Engineer: An arginine stands out in this site, with both an acidic and two basic antibody side chains nearby. It belongs to the S1 motif domain of polyribonucleotide nucleotidyltransferase from Aster yellows witches'-broom phytoplasma.

The target sequence is: GTCYQASILRFLSDKQGKMIGAVAQVCPGIEGLIHVNKMKFQKITDVLKIGETVLVKCTKINERGRIDFLLLPKK

The starting antibody Fv is: VH: QVQLVQSGAEVKKPGASVKVSCKGSGYNFKNSLIHWVRQAPGQRLEWIGEILPKNGLTKYNQKFKGRVTLTVDISASTAYMELSSLRSEDTAVYYCARIQNLDYFDIWGQGTLVTVSS VL: DVVMTQSPLSLPVTPGEPASISCRSSQSLLEEDLDSLLNWYLQKPGQSPQLLIYGGSHRFSGVPDRFSGSGSGTDFTLKISRVEAEDVGVYYCMQAFYSPRTFGQGTKVEIK

Modelled complex:
């Protein structure tokens, strides 16, 4: 439930090649996925850039141990 | 032209260090990941690590932890890989490669042969 | 580390004939709505690797349509519908889903 600052490292695509996710890192060894389908409206590259620092909230850890992040508005 | 240009071949003795440079041009250097990969003669490619130039954030293959250091000089659009305590097994061609957006290496440097011999 | 296993390791081909290369991952690369992060690279003699296929099946820009990738989860295939002389080299699959990123052994394609 705590908010974290994270750096955008790279993007991930779906089976049609559309960029729908971003990998973000909070600190060494702690990475998570921001998924555009949960953001509802936008192509991920329209709202995020590599190297950008964003605020995220951990929403769950999936069965493989991957952290899911919700992108939060700045401020 | 987007390209990555690496420094020239090196011959080193066991126990020494080597620092390979990788200069990026034709794109916004600080906003793309730089990865390092090596290939020993007749062997598969082996991932060494990555660096995000904008903030120096690194990730290393545990195999090399403690011996490899990745750094950048943003003003020179150049990434560096330093490998210490060299052994003969470190003889390889070392490549830098870029991730622009999607998770694949779209541009590779020309490679730098590092030979470690007594 | 995730082990990537290619077969065959050596693939002599006659120009104009098809070629098929298999790549198996020791761990599933399947994730919900996402591509399997499985990329194919070609290293031509004396050159750096170059990207052919990403996400298991997407051709990179400029790659001829004789190259195709398929598969998901643990089993992936690269096909060349009609091999040309310029296609010789070593083909590598690489998974980018787990850290560290790992490559297959390579498949050397050569003209017989």
């Amino acid at each position: 439930g705590t908010c974290y600052q994270a750096s955008i490292l790279r993007f991930l695509s779906d089976k049609q090649g559309k960029m729908i996710g971003a990998v973000a890192q909070v600190c060494p060894g702690i990475e998570g996925l921001i998924h555009v389908n949960k953001m509802k409206f936008q192509k991920i590259t329209d709202v995020l850039k590599i190297g950008e620092t964003v605020l995220v909230k951990c929403t769950k850890i999936n069965e493989r141990g991957r952290i899911d992040f919700l992108l939060l508005p700045k401020k | 032209q987007v390209q990555l240009v690496q420094s020239g071949a090196e011959v080193k003795k066991p126990g020494a260090s080597v620092k390979v440079s990788c200069k990026g041009s034709g794109y916004n250097f600080k906003n793309s990941l730089i990865h390092w990969v090596r290939q020993a003669p007749g062997q598969r490619l082996e991932w060494i690590g990555e660096i995000l130039p904008k903030n120096g954030l690194t990730k290393y293959n545990q195999k090399f932890k403690g011996r490899v250091t990745l750094t950048v000089d943003i003003s020179a659009s150049t990434a560096y890989m330093e490998l210490s305590s060299l052994r003969s097994e470190d003889t390889a061609v070392y490549y830098c490669a870029r991730i622009q957006n999607l998770d694949y290496f779209d541009i590779w440097g020309q490679g730098t042969l590092v030979t470690v011999s007594s | 580390d995730v082990v990537m296993t290619q077969s065959p390791l050596s693939l002599p081909v006659t120009p104009g004939e098809p070629a098929s290369i298999s790549c198996r991952s020791s761990q599933s690369l399947l994730e919900e709505d996402l591509d399997s992060l499985l990329n194919w690279y070609l290293q031509k003699p004396g050159q750096s690797p170059q990207l052919l296929i990403y996400g298991g099946s997407h051709r990179f820009s400029g790659v001829p349509d004789r190259f195709s990738g398929s598969g998901s989860g643990t089993d992936f295939t690269l096909k060349i519908s009609r091999v040309e002389a310029e296609d010789v080299g070593v083909y590598y699959c690489m998974q980018a889903f787990y850290s560290p990123r790992t490559f297959g052994q390579g498949t050397k394609v050569e003209i017989k």

Analyst: That is target R10. I call the antibody's heavy and light chains HC and LC, each numbered sequentially. The structures and binding effects, however believable, are computed rather than measured. The HC loops cover target R10 and its strand, while CDR-L1 reaches target L12, S13 and R64. Each step mutates the incumbent, the best design so far.

Engineer: What comes of the first step, HC K54L with LC D33G?

Analyst: Predicted binding is greatly reduced. HC K54, in CDR-H2, rests against target G51, and LC D33, in CDR-L1, grazes target D14, K15 and nearby residues. The variant has no reliable pose, so neither lost charge can be singled out.

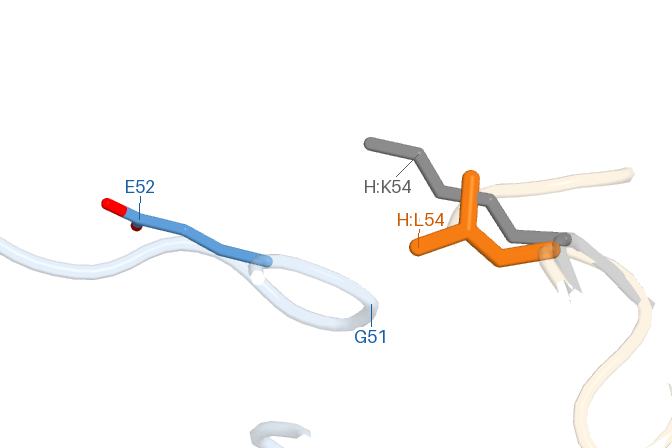
HC K54L overlaid on the incumbent's pose near target G51 and E52, with the old side chain gray, the new one orange and target residues blue. In every panel, a dashed line is a polar contact in that particular model; the text counts only contacts that most of the models share.

Engineer: And HC L57S, in CDR-H2?

Analyst: The modelled interaction gets much weaker. Leucine lies against target Q25, and with serine the antibody cannot be placed with confidence. That modest contact hardly explains so large a drop.

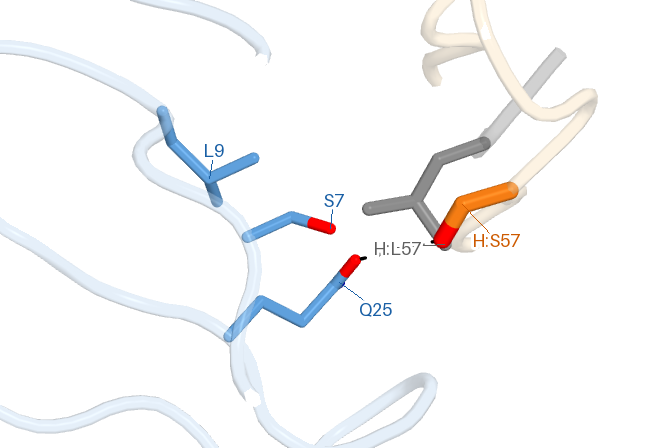
HC L57S with target S7, L9 and Q25.

Engineer: How about HC S32I/L57Q/K59Y with LC H58S?

Analyst: Predicted affinity falls sharply. In the incumbent, HC K59 forms a salt bridge with target E31, HC L57 meets target Q25, HC S32 brushes target I50, and LC H58 leans on target Q16 and G17. Tyrosine cannot keep that bridge, which may matter, but the new pose is uncertain and the mutations come together.

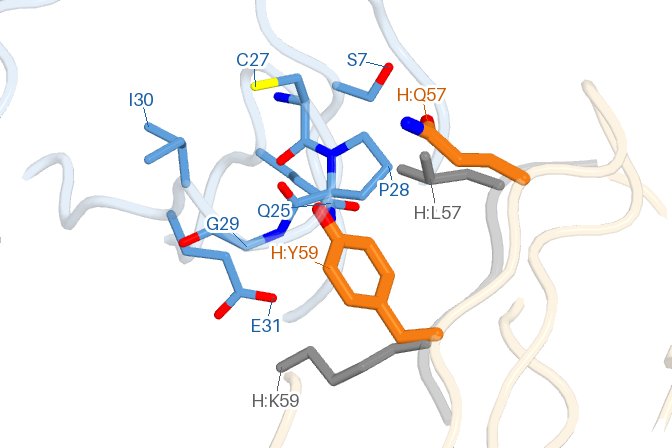
HC L57Q/K59Y overlaid on the incumbent's pose near target S7, Q25 and E31.

Engineer: What does LC D35A/H58N do?

Analyst: Predicted binding is improved, and this becomes the incumbent. In CDR-L1, alanine keeps the backbone hydrogen bond to target S13 but gives up aspartate's other bonds to target S13 and K15. In CDR-L2, asparagine only skims the target loop around Q16 where histidine nestled. HC L57 also loosens from target Q25, and LC L34 loses its bond to target K15. These losses leave the gain unexplained.

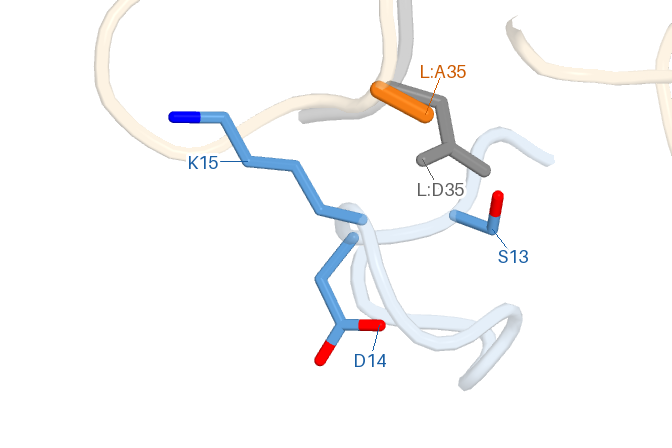
LC D35A with target S13, D14 and K15.

Engineer: What happens with HC N31Y/Q100Y/N101Y and LC R101Q?

Analyst: The modelled interface deteriorates badly, leaving no dependable pose. Beforehand, HC N31 and Q100 just reach target I50, while HC N101 bonds backbone to backbone with target F11 and touches target M19. Removing LC R101 should ease repulsion with target R10, but the bulky tyrosines may crowd the site.

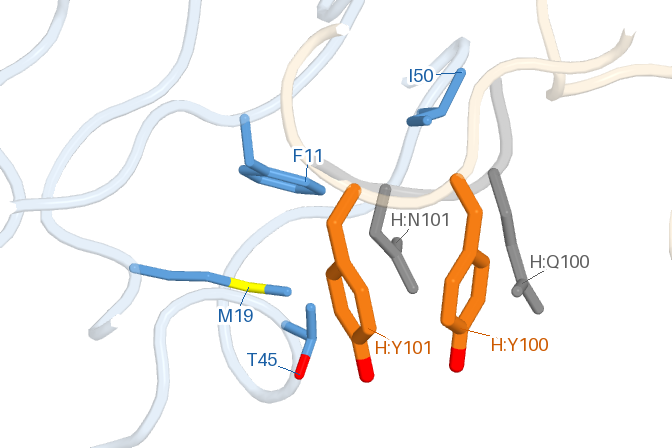
HC Q100Y/N101Y overlaid on the incumbent's pose near target F11, M19 and I50.

Engineer: And HC Q100E, in CDR-H3?

Analyst: Predicted binding is essentially unchanged, so the incumbent stays. Glutamine and glutamate both only graze target I50, and the added charge finds no apparent partner.

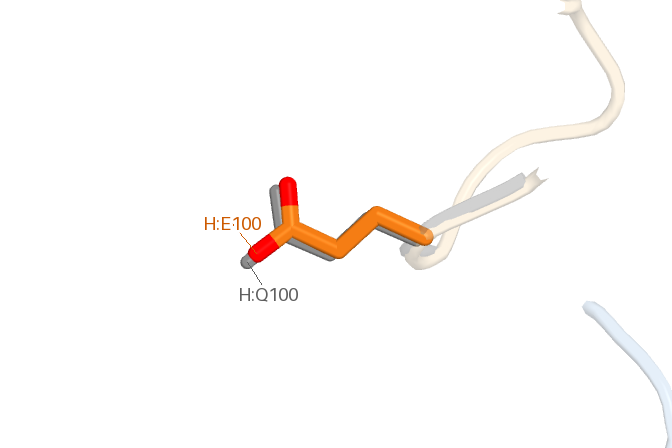
HC Q100E, with no target residue close enough to draw.

Engineer: What about LC Y98D, in CDR-L3?

Analyst: Predicted affinity holds about level, and the mutation is not kept. Tyrosine brushes target R64, whereas aspartate makes no lasting contact despite its complementary charge.

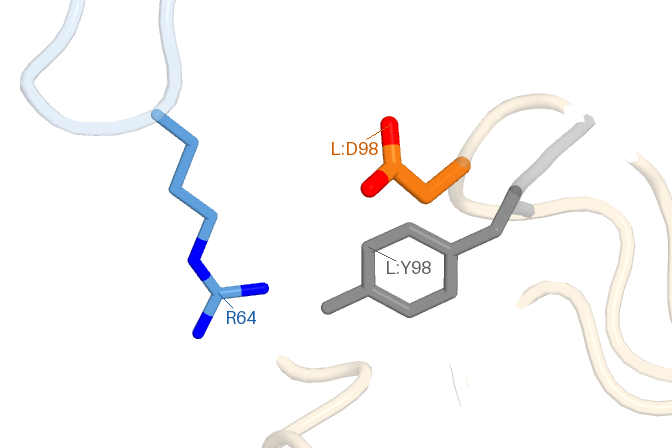
LC Y98D with target R64.

Engineer: How does HC L57M/D103N fare?

Analyst: The modelled interaction gets weaker. HC D103, in CDR-H3, forms a salt bridge with target R10 and a backbone bond with target F11, while HC L57 only skims target S7 and Q25. Asparagine has a similar shape without the charge, so the bridge is the likelier cause, though the mutations are paired and the new pose is unreliable.

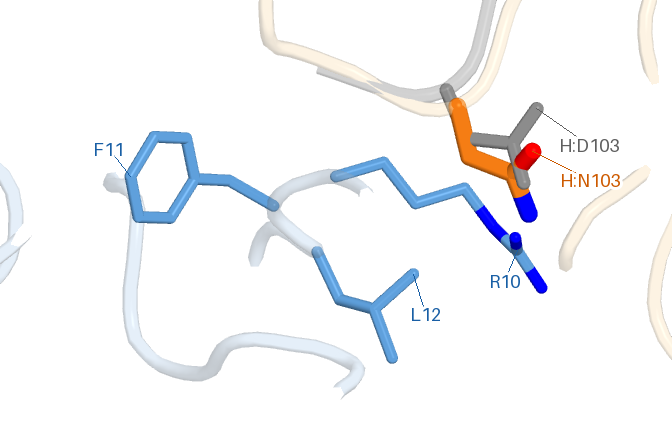
HC D103N with target R10, F11 and L12.

Engineer: And HC N31R, in CDR-H1?

Analyst: Predicted affinity rises, giving a new incumbent. Asparagine scarcely reaches target I50, but arginine lies along target K49 and hydrogen-bonds to the I50 backbone. Its length probably makes the difference, letting it pack even against another basic residue.

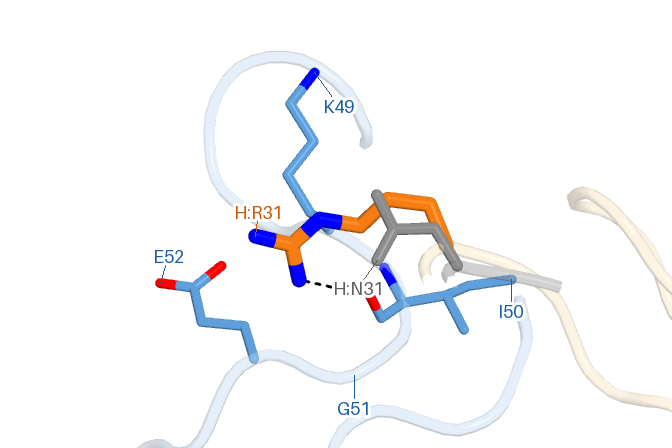
HC N31R with target K49, I50, G51 and E52.

Engineer: What follows from HC N28T/Q100E/N101G with LC L30D?

Analyst: The modelled interface improves, and all four carry forward. HC G101 retains the backbone bond to target F11 while shedding contact with target M19, and LC D30 retains the backbone bond to target R64. HC 28 stays clear of the target and HC 100 stays marginal. Elsewhere, LC E32 gains a salt bridge with target R66, and HC L33 slips off target R10. The loops may be settling differently, but no single mutation earns the credit.

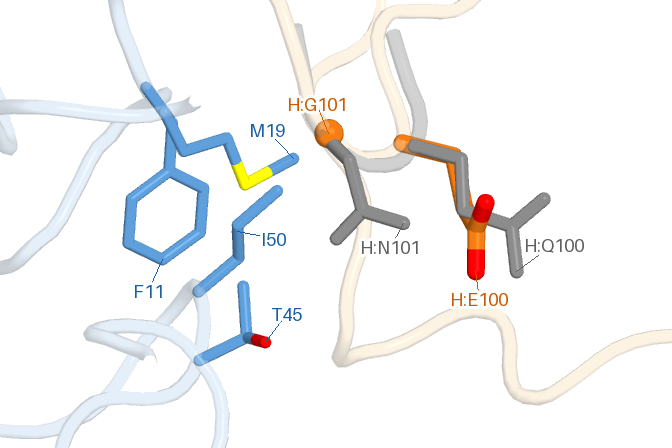
HC Q100E/N101G with target F11, M19, T45 and I50.

Engineer: What about HC K54D/L102E with LC E32D/Y54K?

Analyst: Predicted binding is reduced. HC L102, in CDR-H3, covers target F11, L12, S13 and M19; glutamate keeps the M19 packing and hydrogen-bonds to S13. A charge plausibly suits this largely nonpolar patch poorly, though it is not the only change. HC 54 still meets target G51 and LC 32 still pairs with target R66, but framework position LC 54 loses its faint contacts. LC E31 also parts from target R64, and LC L34 from target L33.

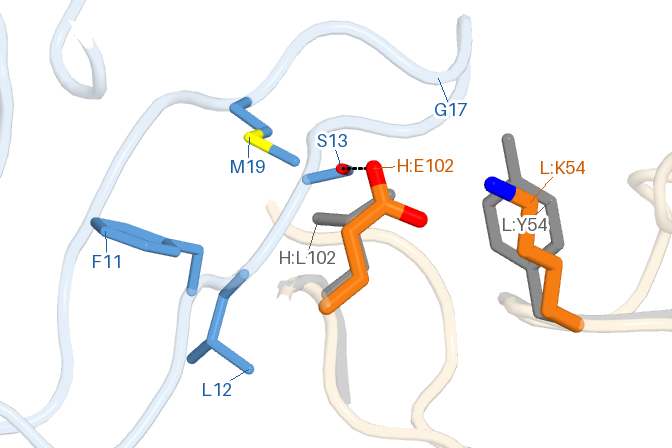
HC L102E and LC Y54K with target F11, L12, S13, G17 and M19.

Engineer: And HC L57D with LC Y98Q?

Analyst: The modelled interaction gets stronger, making this the incumbent. HC 57 goes from packing against target Q25 to grazing it, and LC 98 loses the hydrogen bond that tyrosine by now makes to target R64. The LC E31 bridge to target R64 and LC L37 packing against target L12 also go. The contacts do not explain the gain, but despite the serine result, HC 57 evidently need not be hydrophobic in this background.

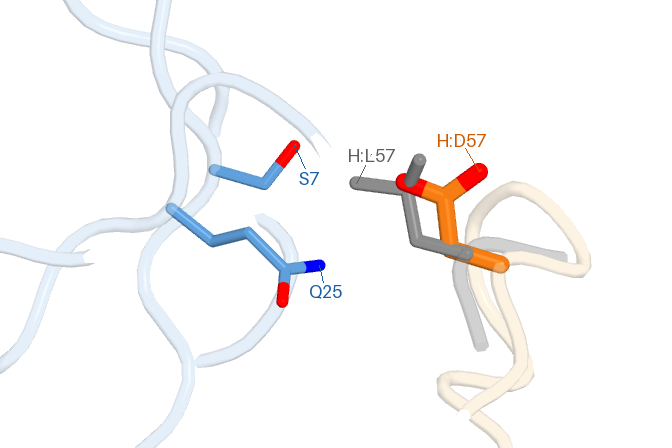
HC L57D with target S7 and Q25.

Engineer: What does HC S32A/D103Y give?

Analyst: Predicted affinity falls steeply, and no trustworthy pose emerges. HC S32 only brushes target I50, whereas HC D103 pairs with target R10. Tyrosine removes that charge and adds bulk. Together with the asparagine variant, this suggests the salt bridge matters, although neither step isolates it.

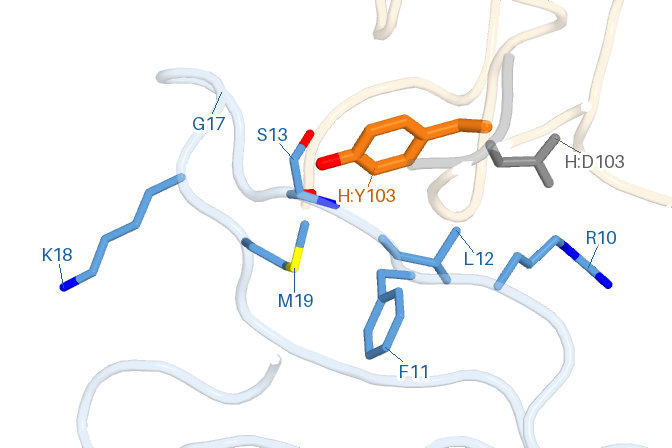
HC D103Y overlaid on the incumbent's pose near target R10, F11, L12 and M19.

Engineer: How about HC G101H with LC D33N?

Analyst: The modelled interface deteriorates. Histidine keeps the backbone bond to target F11 and adds packing against target M19, and LC E31 regains its bridge to target R64. LC 33 loses its charge and its glancing contacts with target K15 and H35. The cause is unclear, but added contacts do not guarantee a gain.

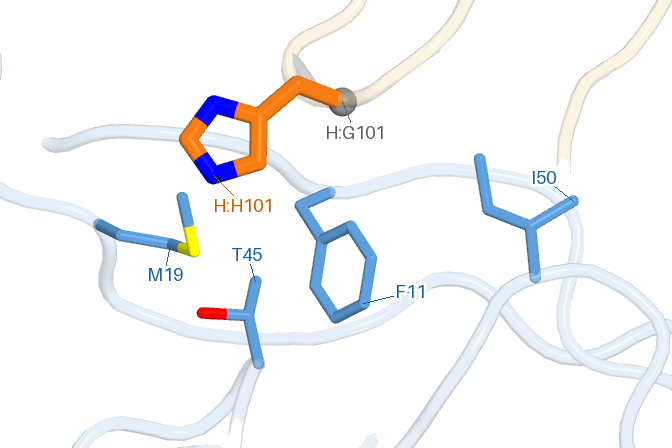
HC G101H with target F11, M19, T45 and I50.

Engineer: And HC G101A with LC L37S?

Analyst: Predicted binding is reduced. Alanine preserves the backbone bond to target F11, while serine, in CDR-L1, loses leucine's light touch on target L12. CDR-H3 may prefer glycine's backbone freedom, but both replacements for it come with a second mutation.

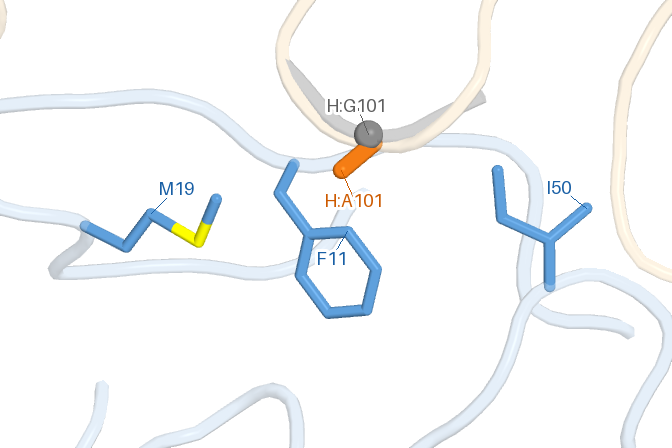
HC G101A with target F11, M19 and I50.

Engineer: Which design comes out best overall?

Analyst: The incumbent carrying HC N28T/N31R/L57D/Q100E/N101G and LC L30D/D35A/H58N/Y98Q. Its predicted binding is greatly improved over the start, and its interface is modelled with confidence.

Its sequence is: VH: QVQLVQSGAEVKKPGASVKVSCKGSGYTFKRSLIHWVRQAPGQRLEWIGEILPKNGDTKYNQKFKGRVTLTVDISASTAYMELSSLRSEDTAVYYCARIEGLDYFDIWGQGTLVTVSS VL: DVVMTQSPLSLPVTPGEPASISCRSSQSLDEEDLASLLNWYLQKPGQSPQLLIYGGSNRFSGVPDRFSGSGSGTDFTLKISRVEAEDVGVYYCMQAFQSPRTFGQGTKVEIK

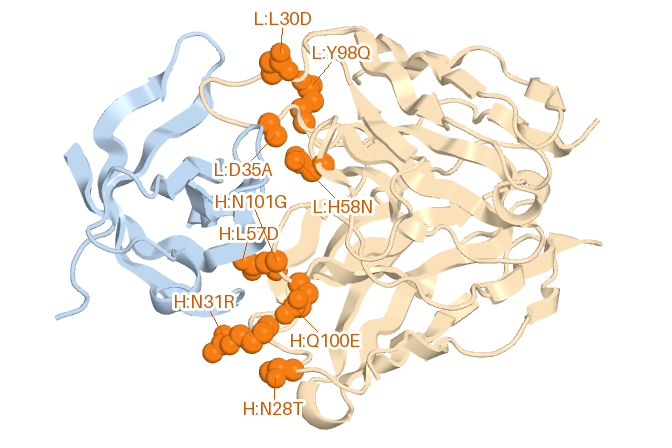
The whole final complex, with the target pale blue, the binder pale orange and side chains that differ from the start as orange spheres.

Engineer: So what does this target want from a binder?

Analyst: The predictions favor a CDR-H3 fitted to the target strand from R10 to S13. That means aspartate at HC 103 for target R10, a hydrophobic side chain at HC 102 for target F11, L12 and M19, and backbone bonds to target F11 from HC 103 and HC 101, tentatively best as glycine. HC L33, L52 and I99 add nonpolar packing around target L9 and R10, and HC K59 pairs with target E31.

At the edges, they favor a long hydrogen-bond donor at HC 31, where arginine gives the only gain traced to a single mutation. Alanine suffices at LC 35 for the backbone bond to target S13, LC L34 covers target L12, I20 and L33, and an acidic CDR-L1 faces target R64 and R66.

They argue against serine at HC 57 and, from combined mutations only, against neutralizing HC 103, charging HC 102 or loading CDR-H3 with aromatic side chains.